Biochemist: A phenylalanine sits on a helix in the middle of this site. What protein does it belong to, and what is the binder?

Structural biologist: The target is an HMA domain-containing protein from unclassified Candidatus Micrarchaeota, possibly just one domain of it, and the site spans a helix and neighbouring strands. The binder is a nanobody. Every structure and outcome here comes from a prediction model, so real binding may differ.

Biochemist: The target sequence is MKKKVGIIGMTCHSCETLLTEAALEVKGVSSARADAKKGVLEVEVENAAALRNVFKAVEESGYSVKGVE

The starting nanobody, numbered sequentially rather than by an antibody scheme, is QVQLVESGGGLVQAGGSLKVSCAASGRTFSRYSLAWFRQAPGKEREFVSGINPGGRTYYADSVKGRFTISRDNTKNTVSLQMDSLKPEDTAVYYCAALPGDFSELEEEELYIYWGQGTQVTVSS

Each step mutates the working design, the best one so far. Give me a verdict on E107A: tighter, looser or the same?

Structural biologist: Looser, by prediction. Glu107 in the binder's CDR3 rests against target Ala48, and with alanine there the model cannot place the nanobody reliably. The short side chain may give up useful contact. Glutamate stays.

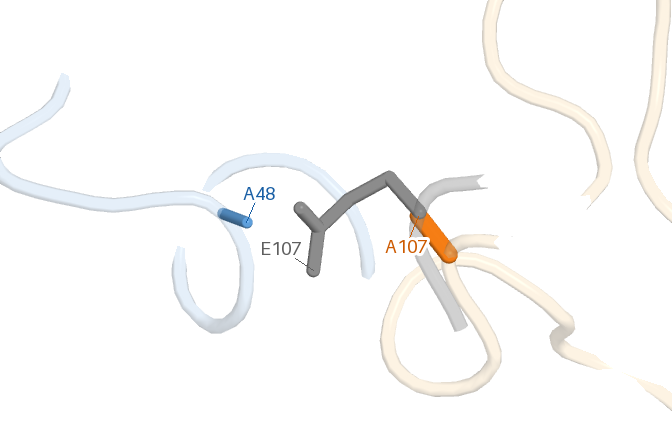
E107A beside target Ala48, with the old side chain gray, the new one orange and target residues blue. These views use one predicted model apiece and draw its polar contacts as dashes; the text goes by what most predictions agree on, which may be fewer bonds.

Biochemist: Is I112D going to bind the target worse?

Structural biologist: Yes, far worse in the model. Ile112 in CDR3 lies against target Phe55 and Lys56, and aspartate leaves no dependable docking. A charge next to the aromatic ring probably costs more than any attraction to the lysine repays.

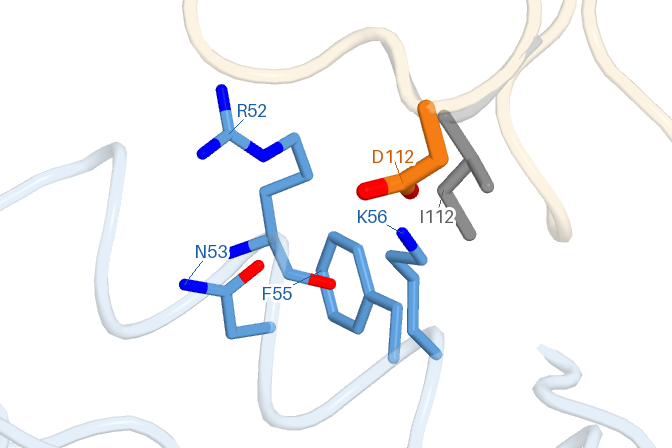
I112D laid onto the earlier pose, with target Arg52, Phe55 and Lys56.

Biochemist: How does Y111S compare with the working design?

Structural biologist: It is expected to bind much more weakly. Tyr111 only grazes target Arg52, yet the serine variant has no convincing placement. So small a contact doesn't explain the loss; the ring may support the shape of CDR3.

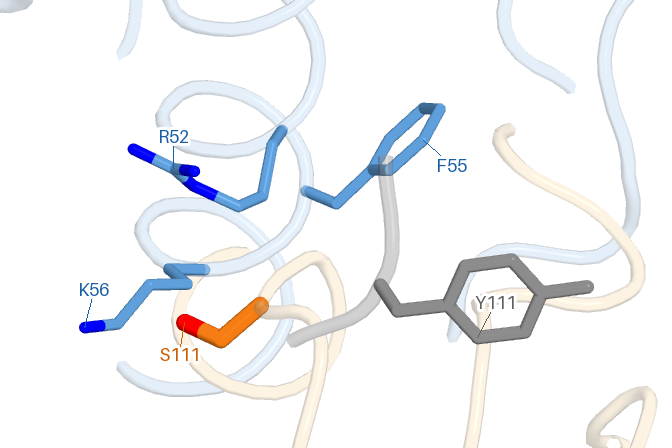
Y111S laid onto the earlier pose, with target Arg52, Phe55 and Lys56.

Biochemist: What is the verdict on P99V+E107L?

Structural biologist: Much looser, as computed. Pro99 in CDR3 nestles against target Phe55 and Val65, while Glu107 meets Ala48. With both replaced, the docking becomes uncertain. Losing proline's backbone restraint could matter, but the two mutations can't be separated.

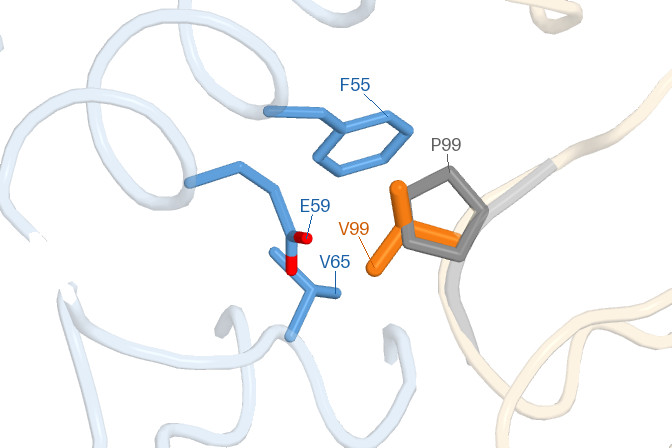
P99V laid onto the earlier pose, with target Phe55, Glu59 and Val65.

Biochemist: Does R27L+P99L bind worse?

Structural biologist: Yes, the prediction is far worse, with no trustworthy arrangement. It removes the salt bridge from Arg27 in CDR1 to target Glu59, along with the proline beside Phe55 and Val65. Both Pro99 replacements fare badly, though each comes with a second mutation.

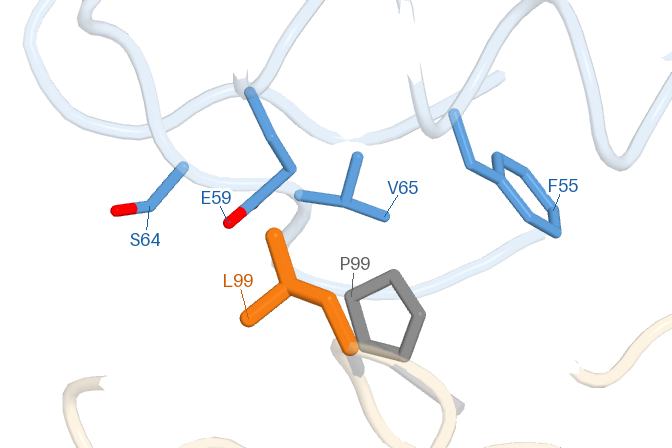
P99L laid onto the earlier pose, with target Phe55, Glu59, Ser64 and Val65.

Biochemist: Describe how Y32E+D101N binds.

Structural biologist: Much more weakly than the working design, the model suggests, and its position is unresolved. Tyr32 in CDR1 hydrogen-bonds to target Glu59, and Asp101 in CDR3 pairs backbone to backbone with target Lys66. Asparagine could in principle keep that pairing, so I suspect repulsion between the new glutamate and Glu59, though neither mutation is tried alone.

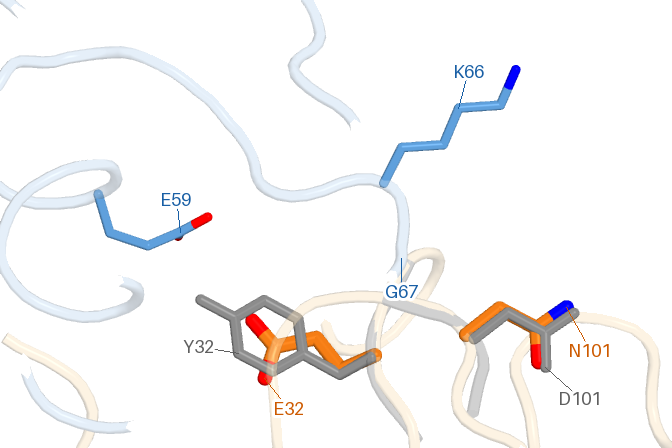
Y32E+D101N laid onto the earlier pose, with target Glu59, Lys66 and Gly67.

Biochemist: Tighter, looser or the same for E109F?

Structural biologist: Predicted to be much looser. Glu109 in CDR3 makes a backbone hydrogen bond to target Arg52, and phenylalanine leaves the model unsure where the nanobody sits. The large ring may disturb the loop's approach to the helix. The starting sequence remains the working design.

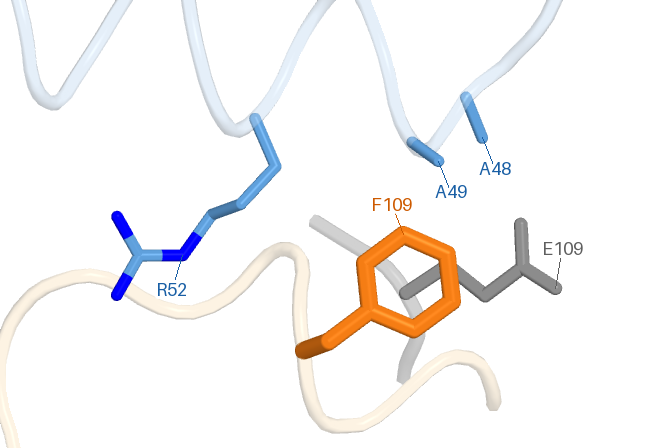
E109F with target Ala48, Ala49 and Arg52.

Biochemist: Will G55L+I112V bind worse?

Structural biologist: No, it is predicted to bind better, and it becomes the working design. The binder's position 55, in CDR2, has no consistent target contact as glycine or leucine. Val112 keeps isoleucine's contacts with target Phe55 and Lys56 and adds Arg52, while binder Tyr113 gains a hydrogen bond to target Glu59. A smaller nonpolar side chain may let the loop settle against the helix, but Leu55 could contribute indirectly.

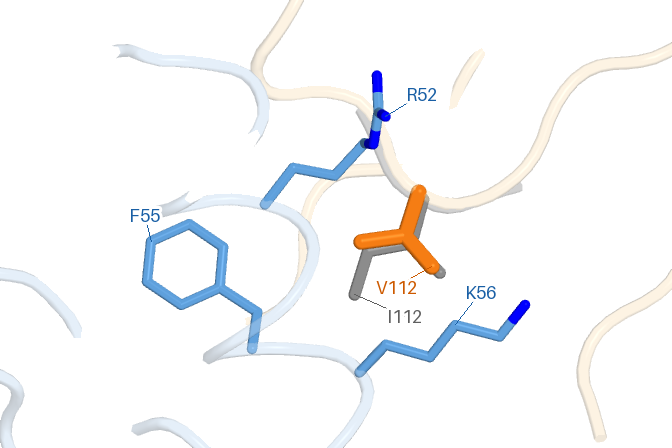
I112V with target Arg52, Phe55 and Lys56.

Biochemist: How does D101P+L110F compare with that?

Structural biologist: Its computed binding is far weaker, without a reliable docking. Proline has no amide hydrogen and restricts the backbone, which could upset the pairing of position 101 with target Lys66. Phenylalanine may be too large where Leu110, also in CDR3, fits against target Ala48 and Leu51. Either could be responsible.

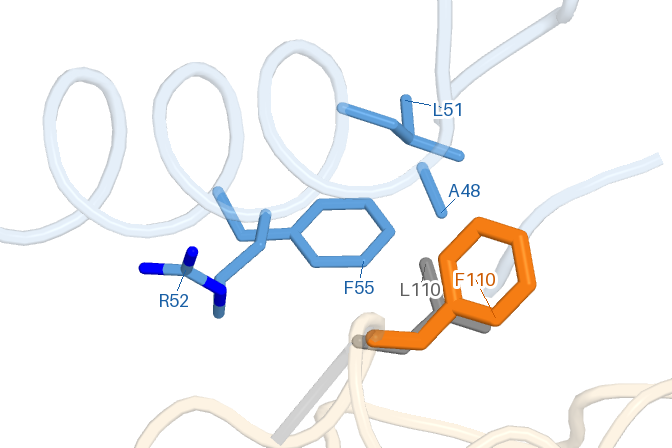
L110F with target Ala48, Leu51, Arg52 and Phe55.

Biochemist: Your verdict on G100T+E109L?

Structural biologist: Looser in the prediction. Gly100 in CDR3 only brushes target Val65, Lys66 and Gly67, whereas threonine presses on Phe55 and Val68 and hydrogen-bonds to the Gly67 backbone. But the binder loses the contacts of Pro99 with Val65, Asp101 with Lys66 and Phe102 with Phe55. Leu109 also gives up the backbone hydrogen bond and the salt bridge that Glu109 makes to target Arg52 in the working design. The new contacts apparently don't cover those losses.

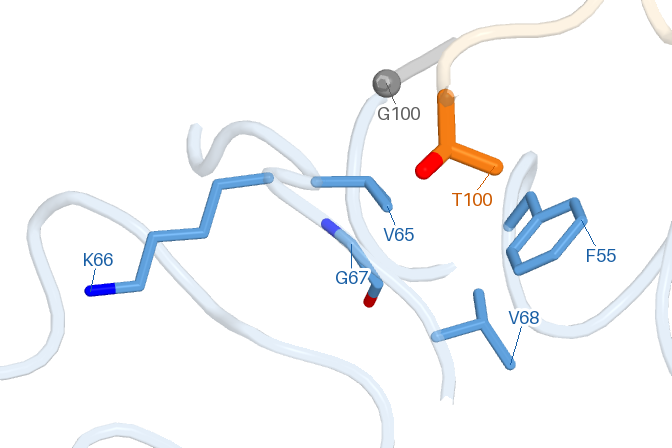
G100T with target Phe55, Val65, Lys66, Gly67 and Val68.

Biochemist: Is E109P going to bind worse?

Structural biologist: No, about equally, as modelled. Proline loses the salt bridge but keeps the backbone hydrogen bond to target Arg52 and leans on Ala48. That suggests the charge is dispensable if the backbone stays in place. With no clear gain, the working design keeps Glu109.

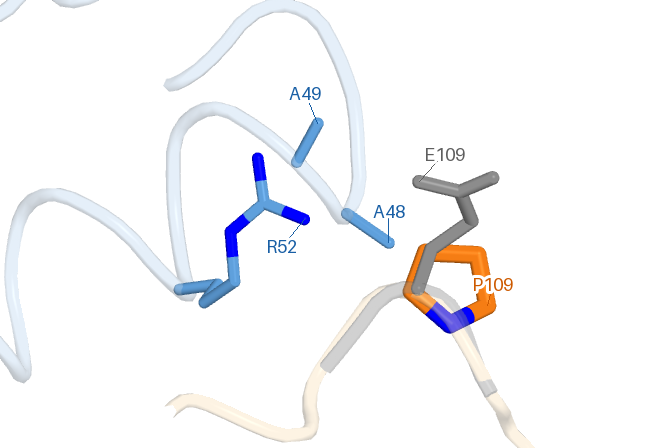
E109P with target Ala48, Ala49 and Arg52.

Biochemist: Describe F102H against the working design.

Structural biologist: It is expected to bind more tightly, and is carried forward. Phe102 in CDR3 contacts target Phe55, Gly67 and Val68; histidine keeps Phe55 and Val68. The hydrogen bond from binder Tyr113 to target Glu59 disappears too, so the contacts don't explain the gain. A smaller, more polar ring may suit this edge of the site.

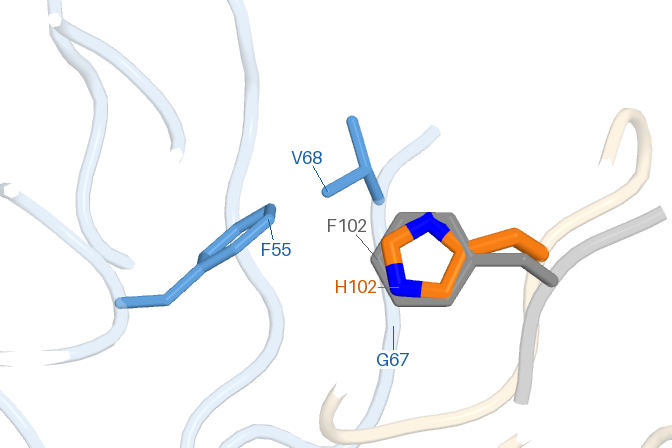
F102H with target Phe55, Gly67 and Val68.

Biochemist: And R31L: tighter, looser or the same?

Structural biologist: Tighter, the model says, so it joins the working design. Arg31 in CDR1 lies on target Ile8 and hydrogen-bonds to Ser64, while leucine just skims those two and Val65. Elsewhere, binder Val112 gains contact with target Arg52, and Tyr113 recovers its hydrogen bond to Glu59. The benefit may be indirect, with the shorter side chain letting CDR3 seat better.

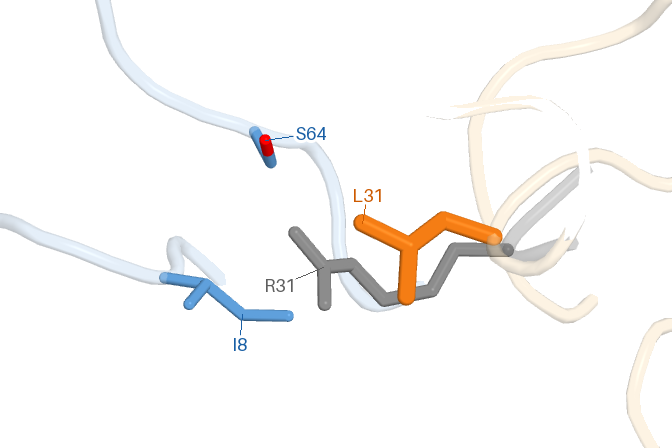
R31L with target Ile8 and Ser64.

Biochemist: Does H102M bind worse?

Structural biologist: Yes, far worse by prediction, although methionine touches the same target Phe55 and Val68. Binder Asp101 gains a backbone hydrogen bond with Val68, Val112 shifts from Arg52 to Phe55, and Tyr32 stops resting on target Glu59. These shifts don't obviously explain so large a drop. Histidine and phenylalanine both offer a flat ring, which may steady the loop better than a flexible chain. His102 stays.

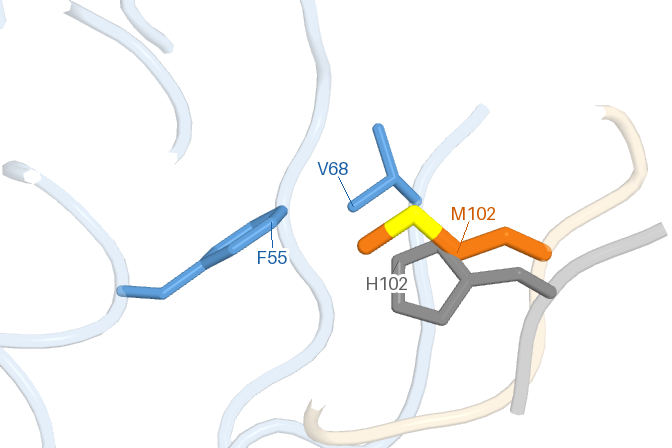
H102M with target Phe55 and Val68.

Biochemist: How does G100S compare?

Structural biologist: Modelled binding is much weaker than the working design's. Glycine lies lightly along target Val65, Lys66 and Gly67, and serine leaves no credible placement. Together with the threonine variant, this suggests that the loop needs glycine's small size or backbone freedom here.

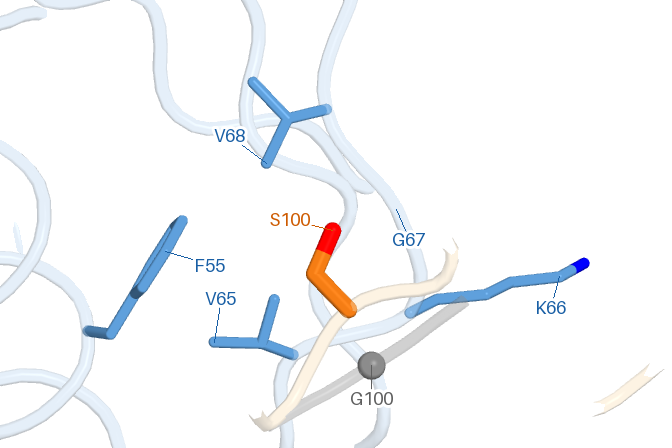
G100S with target Phe55, Val65, Lys66, Gly67 and Val68.

Biochemist: What is the verdict on E107V?

Structural biologist: About the same predicted binding, so glutamate is kept. Both side chains now make only glancing contact with target Ala48. The charge seems unnecessary here, although alanine fares worse in the starting design; either some bulk helps or the different background matters.

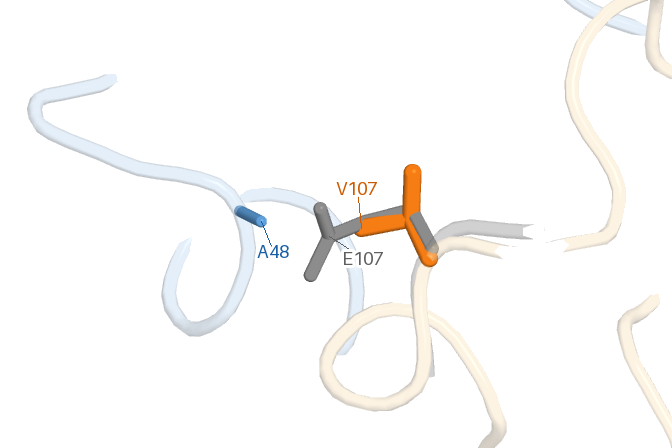
E107V with target Ala48.

Biochemist: Which design comes out best overall?

Structural biologist: The one carrying R31L+G55L+F102H+I112V. It is predicted to bind far better than the start, with a confidently modelled interface. Its sequence is QVQLVESGGGLVQAGGSLKVSCAASGRTFSLYSLAWFRQAPGKEREFVSGINPGLRTYYADSVKGRFTISRDNTKNTVSLQMDSLKPEDTAVYYCAALPGDHSELEEEELYVYWGQGTQVTVSS

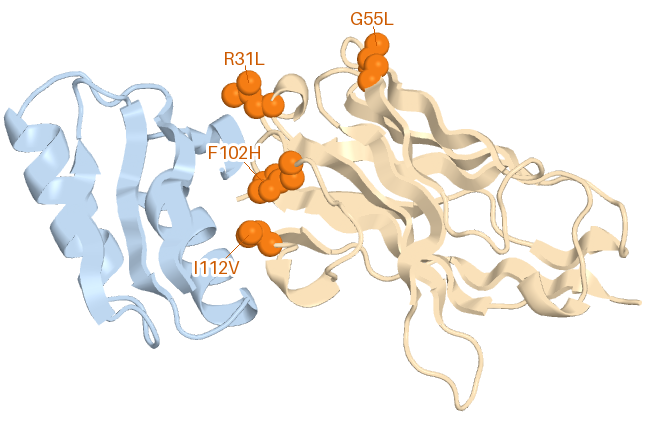
The final complex, with the target pale blue, the binder pale orange and the side chains that differ from the start as orange spheres.

Biochemist: So what does this target want from a binder?

Structural biologist: The predictions favor a CDR3 that covers the helix with compact, mostly nonpolar side chains. Binder Leu98 and His102 meet target Phe55, with a ring preferred at 102. Leu110 fits against target Ala48 and Leu51, Val112 against Arg52 and Lys56, and Pro99 against Glu59 and Val65.

They also favor keeping the polar anchors: the backbone of binder Asp101 to target Lys66, the backbone of Glu109 to Arg52, and Tyr32 and Tyr113 to Glu59. Gly100 and Tyr111 are worth preserving despite their light contacts. Leucine is preferred to arginine at binder position 31, while 107 tolerates valine and 109 proline.

They disfavor aspartate at 112, phenylalanine at 109, methionine at 102, serine at 100 or 111, and alanine at 107. Replacing Tyr32, Pro99, Asp101 or Leu110 also looks risky, though that evidence comes only from paired mutations.